Q: The target is a FeoA family protein from Nostocales: MFTPFSIIGCSLELLKPGEQGIVAFYQNENTKILDKIISIGIKIGTSITIEQQFPSLLVKVNNQTITINQKIARTIYVRIVES

The starting nanobody, numbered sequentially, is: QVQLVESGGGLVQAGGSLRLSCAASGSTISSYYMGWYRQAPGKQRDFLAVITDEGYPFYADSVKGRFTISRDNAKNTAYLQMNSLKVEDTAVYYCAAISSSTGLERYWGQGTQVTVSS

The two are predicted to dock like this:
């Protein structure tokens, strides 16, 4: 959802298919979860494109398409790449 | 390395406002994201807001529109303005400094109690 005063970033879950974001912040403080997020290529500064939101969340990262759990995606914040 | 001290907590009536401050020492906050979390008794620590080293804020849905995070690098301090407070906002509030380069190293303050009475 866009609003005029807050629109530079959002959680990864809120990007629409085809939109791109740059990873900015992990909300989650659990180091095991953070290690997994990083191990699949989702690092600060990485570009992520949403390919599909339903029935499962598919994202393109580092030229690979991966499935991300929606609850985890809610905790990853991105800056939206303008188009 | 960076040390954080929260202040501004206390007792407030529902519907009221408080402004929390997080004073940093030992390092400048210019290379850190500054964040606010809270923890109610028996619950996990909940994310509330973070502001990037460049000044861009992110908010949890539960506080969007009521809380405003800000930073003042010249004073080495971050702030959380809390409006329209509810009894369920009662918790210990923690400031965090988070490495802007990796997002992994996190430094926590001791916490400040906020109690909202009906």
């Amino acid at each position: 959802m866009f609003t005029p005063f807050s629109i530079i970033g959002c959680s990864l879950e809120l990007l629409k298919p085809g939109e791109q974001g740059i990873v900015a912040f992990y909300q989650n403080e659990n180091t095991k979860i953070l290690d997994k997020i990083i191990s699949i290529g989702i690092k600060i500064g990485t570009s992520i494109t949403i390919e599909q939101q339903f029935p499962s969340l598919l994202v393109k990262v580092n030229n690979q398409t991966i499935t991300i759990n929606q609850k985890i995606a809610r905790t990853i914040y991105v800056r939206i790449v303008e188009s | 390395q960076v040390q954080l001290v929260e202040s501004g907590g206390g007792l407030v009536q529902a519907g009221g406002s408080l402004r929390l401050s997080c004073a940093a020492s030992g390092s400048t906050i210019s290379s850190y994201y500054m964040g606010w979390y809270r923890q109610a008794p028996g619950k996990q620590r909940d994310f509330l807001a973070v502001i990037t080293d460049e000044g861009y804020p992110f908010y949890a849905d539960s506080v969007k529109g009521r809380f405003t995070i800000s930073r003042d690098n010249a004073k080495n301090t971050a702030y959380l303005q809390m409006n329209s407070l509810k009894v369920e906002d009662t918790a210990v509030y923690y400031c965090a400094a988070i490495s802007s380069s990796t997002g992994l190293e996190r430094y926590w303050g001791q916490g400040t109690q906020v109690t909202v009475s009906s």

A: All structures and binding effects here come from computation and are not experimental observations.

Q: Is the Ile98Val/Leu104Ile variant predicted to bind the target more strongly?

A: No, it appears to bind far more weakly. In the starting binder's CDR3, Ile98 rests against target Phe25, and Leu104 against target Tyr26, Leu34 and Ile38. Both substitutions reshape hydrophobic contacts, but the variant has no reliable pose to show which matters.

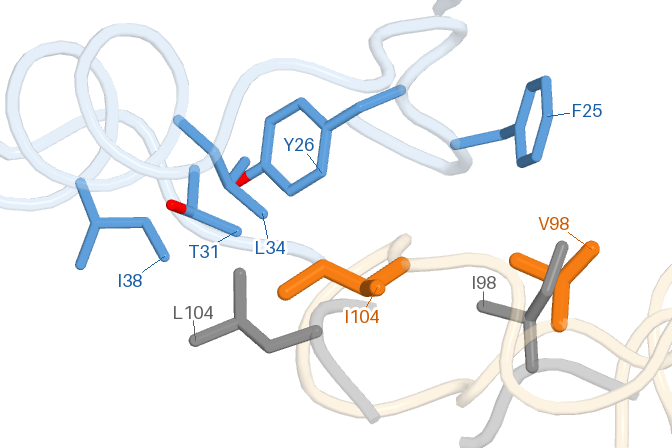
Leu104Ile and Ile98Val near target Phe25, Tyr26, Leu34 and Ile38, with old side chains gray, new ones orange and target residues blue. Throughout, dashed lines are the polar contacts of just the one model drawn; the discussion ignores those that don't recur across predictions.

Q: Does Tyr33Arg/Tyr56Arg outperform the baseline?

A: No, it is predicted to underperform badly. Tyr33 in CDR1 hydrogen-bonds to the target's Ala24 backbone and touches its Phe25, while Tyr56 in CDR2 meets target Ile8 and Arg79. No dependable pose emerges; positive charges may sit poorly beside Phe25 and Arg79.

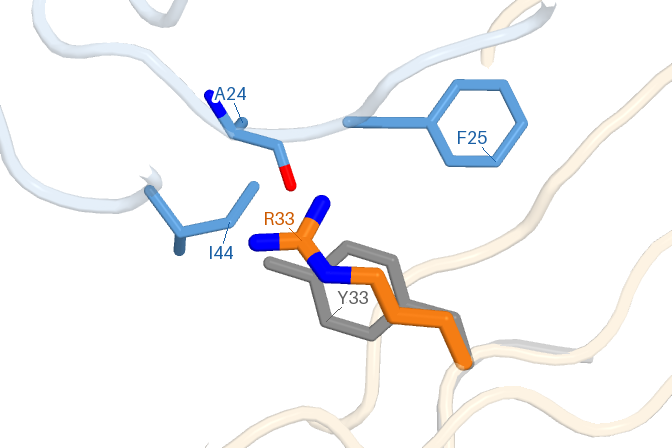
Tyr33Arg, overlaid on the baseline pose, near target Ala24, Phe25 and Ile44.

Q: Can Ile98Leu/Ser100Leu be regarded as beneficial?

A: No, it is modelled as detrimental. The branching changes at binder position 98, against target Phe25, and bulk replaces Ser100, which only grazes target Ile44. With the placement uncertain, either could be responsible.

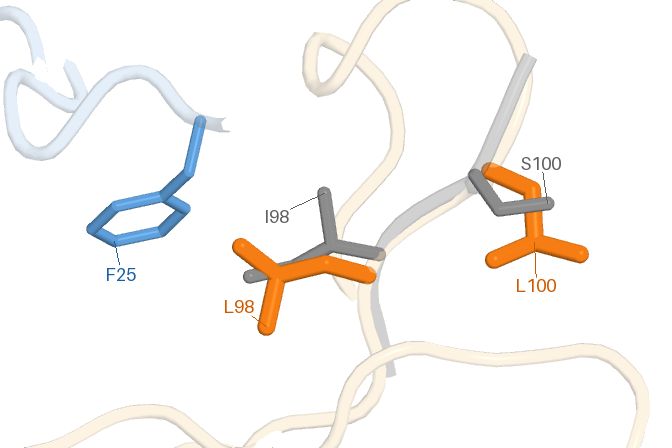
Ile98Leu and Ser100Leu, with target Phe25.

Q: Should Tyr33Glu/Ser101Ile go into affinity maturation?

A: No, it is expected to undermine binding severely. Glutamate replaces the ring beside target Phe25, where burying a charge could be costly, and CDR3's Ser101 only brushes target Ile44. No convincing complex is available to check this.

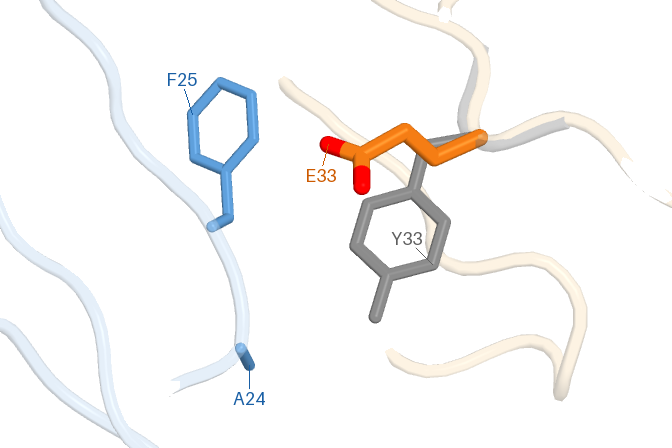
Tyr33Glu, superimposed on the baseline pose, near target Ala24 and Phe25.

Q: Is Gly103Ser/Arg106Tyr predicted to bind more strongly?

A: No, much more weakly. In CDR3, Gly103 lightly touches target Tyr26 and Ile44, and Arg106 hydrogen-bonds to that tyrosine's backbone. The variant's pose is unresolved, but it gives up both glycine's flexibility and arginine's long reach.

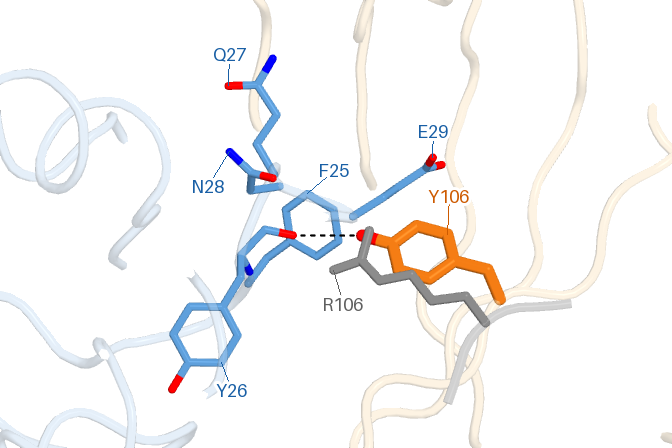
Arg106Tyr beside target Phe25 through Glu29.

Q: Does Pro57Ile outperform the baseline?

A: Yes, it is predicted to, and it becomes the baseline. Neither residue at this CDR2 position makes steady contact with the target, but the neighboring binder Phe58 now reaches target Phe25. Removing proline's backbone constraint may let that ring settle better.

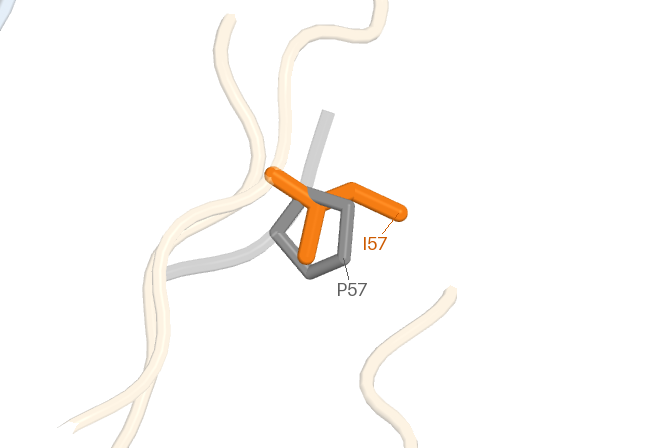
Pro57Ile, with no target residue close enough to draw.

Q: Is Tyr33Phe/Arg106Thr beneficial?

A: No, it is computed to be highly detrimental, with no trustworthy pose. Phenylalanine lacks the hydroxyl for bonding to target Ala24, and threonine is probably too short to reach the target's Tyr26 backbone. Their effects cannot be separated here.

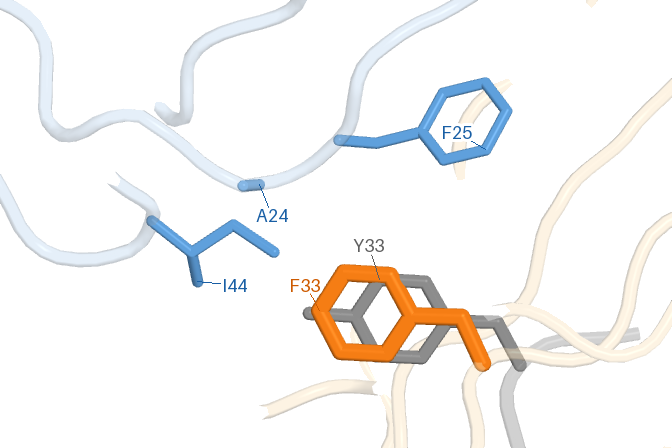
Tyr33Phe near target Ala24, Phe25 and Ile44.

Q: Should Tyr33Met/Leu104Ile go forward?

A: Yes, it is predicted to boost binding greatly, and both substitutions join Pro57Ile in the baseline. Met33 keeps the contact with target Phe25 without the Ala24 hydrogen bond. Ile104 retains target Ile38 but lets go of Tyr26 and Leu34. These contacts do not explain the gain, though flexible methionine may fit Phe25 better. Leu104Ile also featured in the unfavorable first round, so neither substitution can take sole credit.

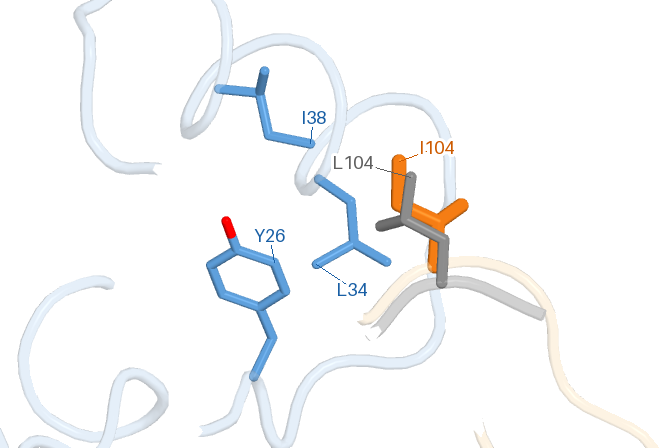
Leu104Ile near target Tyr26, Leu34 and Ile38.

Q: Is Arg106His predicted to bind more strongly?

A: No, far more weakly. Arg106 now hydrogen-bonds to the target backbone at Tyr26 and Asn28, whereas the shorter histidine just leans on target Glu29. The binder's framework Tyr37 also loses its bond to the target's Gln27 backbone and its Glu29 contact. Binder Ile104 picks up target Leu34, apparently too little to replace that polar network.

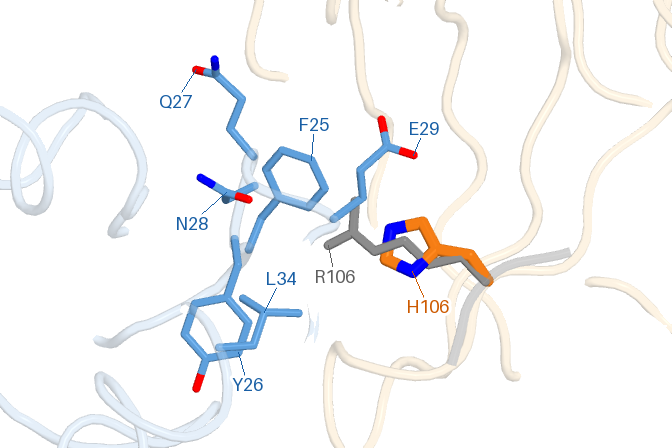
Arg106His beside target Phe25 through Glu29, and Leu34.

Q: Does Ile104Arg outperform the baseline?

A: No, it is predicted to fall far short, and cannot be placed reliably. Ile104 lies against Ile38 on a target helix, a nonpolar spot that likely suits a long, charged side chain poorly.

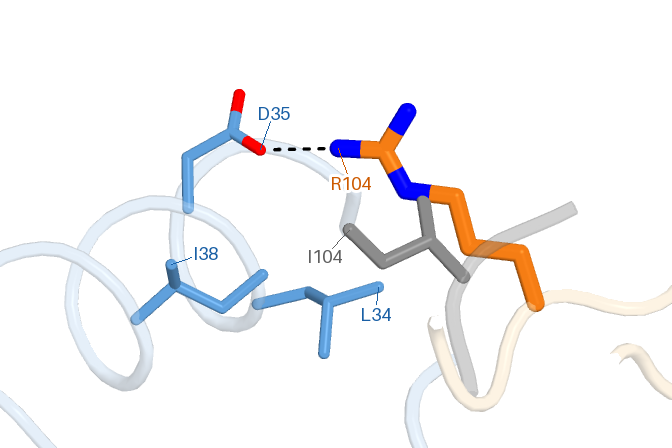
Ile104Arg near target Leu34, Asp35 and Ile38.

Q: Can Tyr56Arg/Ile104Glu be considered beneficial?

A: No, it is modelled as very detrimental. Tyr56 lies against target Ile7 and Arg79, so arginine there risks repulsion, while glutamate brings charge to target Ile38. Both explanations are tentative without a credible pose.

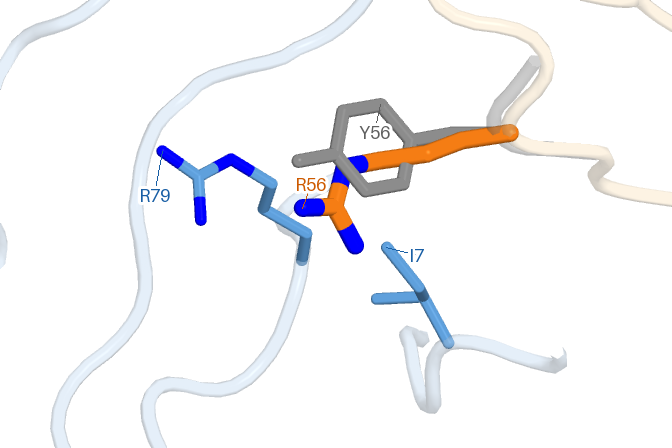
Tyr56Arg, overlaid on the baseline pose, near target Ile7 and Arg79.

Q: Should Phe58Ile/Thr102Arg be carried forward?

A: No, it is expected to weaken binding sharply. Phe58 in CDR2 spans target Gly9, Ala24, Phe25, Tyr77 and Val78, while CDR3's Thr102 skims target Tyr26 and Ile44. Isoleucine probably cannot cover the ring's broad footprint, but the pose is undetermined and the arginine may contribute.

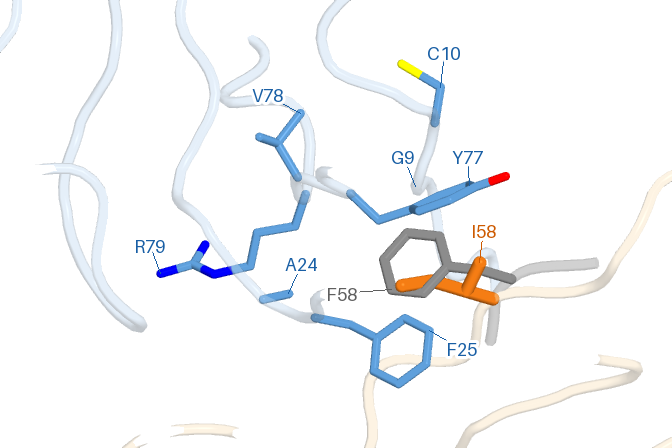
Phe58Ile among target Gly9, Ala24, Phe25, Tyr77 and Val78.

Q: Is Tyr59Phe predicted to bind more strongly?

A: No, it appears comparable, so the baseline stands. Either ring at this CDR2 position only brushes target Tyr77, suggesting the hydroxyl adds little.

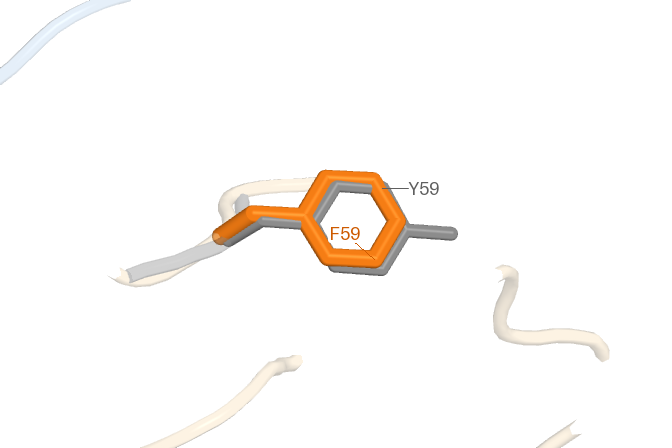
Tyr59Phe, with no target residue near enough to show.

Q: Does Tyr56Phe outperform the baseline?

A: No, predicted performance is on par, and tyrosine stays. Phenylalanine keeps the contacts with target Ile7 and Arg79, so the ring seems to do the work.

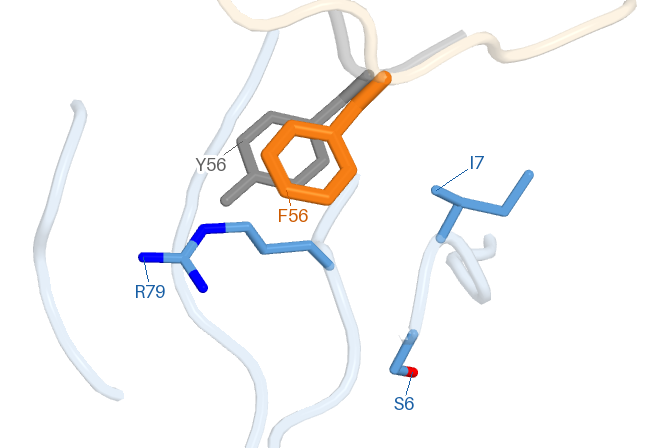
Tyr56Phe near target Ser6, Ile7 and Arg79.

Q: Is Ile98Val beneficial on its own?

A: No, it is modelled as inconsequential and is not kept. The smaller valine hardly reaches target Phe25, and binder Phe58 also loses that contact, without evident cost. Both first-round substitutions are therefore tolerated alongside Met33 and Ile57, which suggests that context matters.

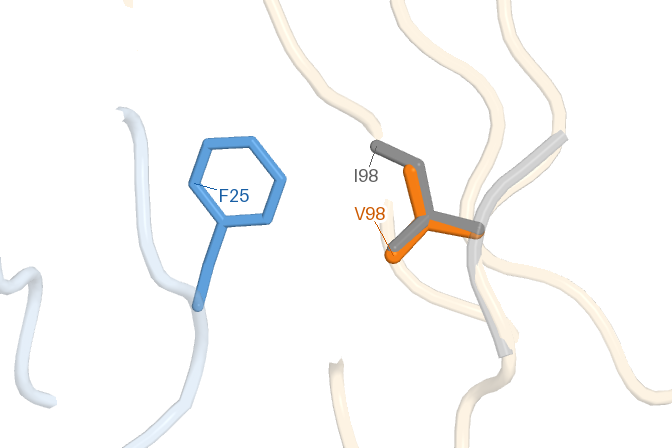
Ile98Val beside target Phe25.

Q: Should Tyr56Arg/Ser100Asp go into affinity maturation?

A: No, it is predicted to undermine binding heavily, leaving no clear pose. Arginine again replaces the ring beside target Arg79, and aspartate adds charge near target Ile44. Every Tyr56Arg variant so far fares poorly, consistent with repulsion, though each carries another substitution.

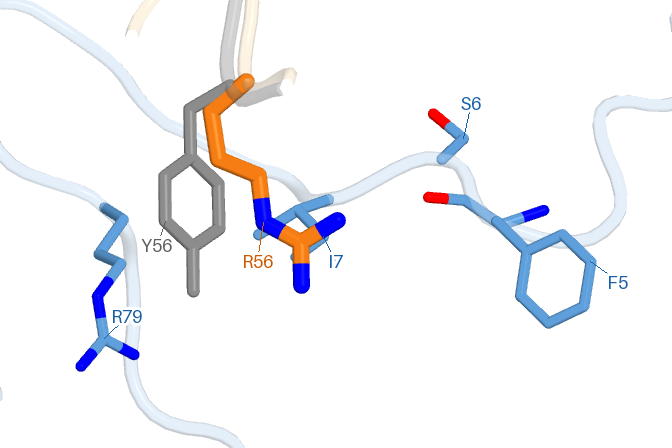
Tyr56Arg, superimposed on the baseline pose, near target Phe5, Ser6, Ile7 and Arg79.

Q: Is Thr102Ser/Ile104Tyr predicted to bind more strongly?

A: No, it appears to bind more weakly. Ser102 keeps threonine's glancing contacts, but Tyr104 trades target Ile38 for Tyr26 and Leu34. Target Glu29 also loses binder Tyr37 and meets Arg106 instead. The bulky ring is the likelier cause, although it is not isolated.

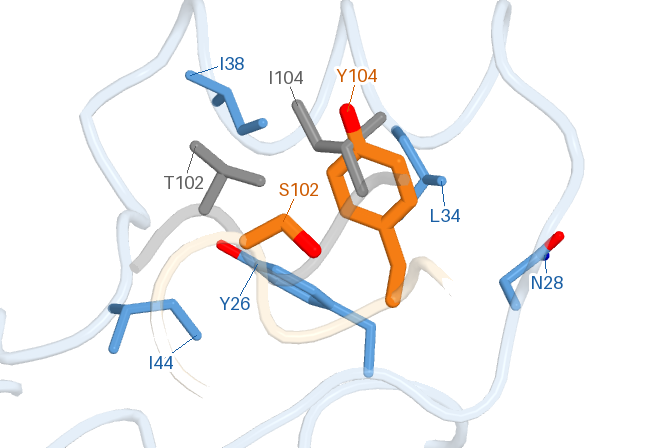
Ile104Tyr and Thr102Ser near target Tyr26, Asn28, Leu34, Ile38 and Ile44.

Q: Does Gly103Ser alone outperform the baseline?

A: No, it is predicted to underperform by a wide margin. Gly103 only grazes target Tyr26, Leu34 and Ile44, while serine presses on Tyr26 and Ile44 and hydrogen-bonds to the Tyr26 backbone. Added contacts do not explain a loss; perhaps the loop needs a conformation that favors glycine.

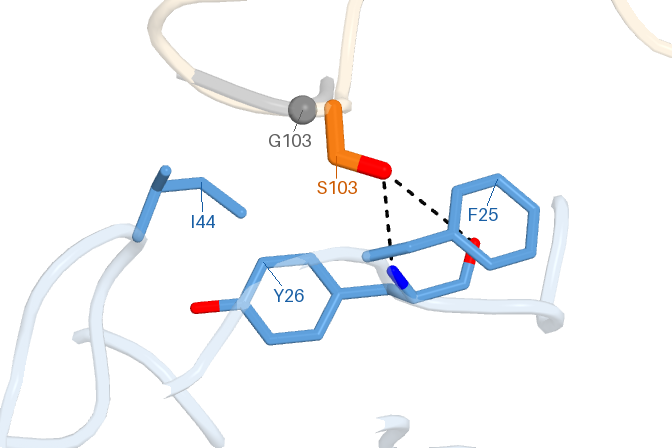
Gly103Ser near target Phe25, Tyr26 and Ile44.

Q: Can Val50Met/Ile104Arg be regarded as beneficial?

A: No, it is computed to be strongly detrimental. Met50 in CDR2 touches target Phe25 as valine does, and Arg104 keeps target Ile38 while forming a salt bridge with target Asp35. However, binder Tyr37 loses its hold on target Gln27 and Glu29. Since Ile104Arg also fares poorly alone, the salt bridge probably cannot offset the disruption.

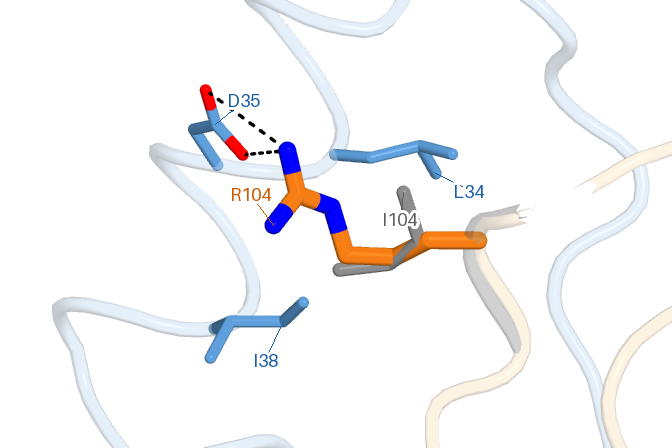
Ile104Arg beside target Leu34, Asp35 and Ile38.

Q: Which design is best overall?

A: Tyr33Met/Pro57Ile/Leu104Ile, which has a confidently modelled interface and is predicted to bind far better than the start.

Its sequence is: QVQLVESGGGLVQAGGSLRLSCAASGSTISSYMMGWYRQAPGKQRDFLAVITDEGYIFYADSVKGRFTISRDNAKNTAYLQMNSLKVEDTAVYYCAAISSSTGIERYWGQGTQVTVSS

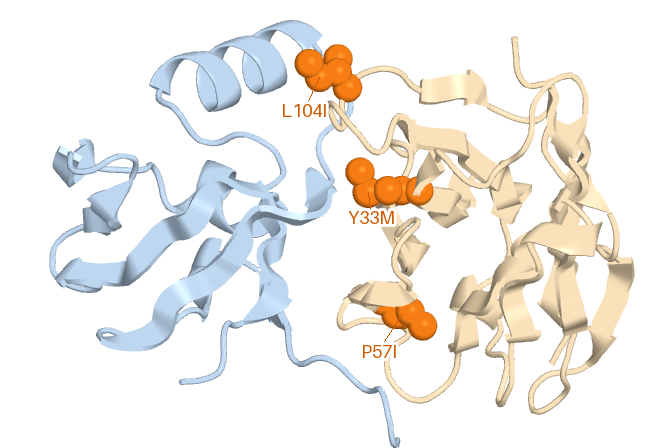
The final complex, with the target pale blue, the binder pale orange and the substituted side chains as orange spheres.

Q: What does this target want from a binder?

A: The predictions favor hydrophobic side chains around target Phe25, supplied by binder Met33, Phe47, Val50, Phe58 and Ile98, with valine also tolerated at 98. They favor an aromatic ring at binder position 56, against target Ile7 and Arg79, and a compact aliphatic residue at 104, against target Ile38. Isoleucine is preferred over proline at 57, apparently indirectly.

Polar contacts secure the target's stretch from Tyr26 to Glu29. Binder Arg106 and Tyr37 hydrogen-bond to its backbone, while framework Arg45 forms a salt bridge with Glu29 and Trp108 rests against that same glutamate.

The predictions argue against shortening binder Arg106, replacing Gly103 or putting charge at 104. On evidence from paired substitutions only, they also disfavor charge at 33 or 56, tyrosine at 104 and losing the ring at 58. An extra hydrogen bond or salt bridge does not by itself make a design better.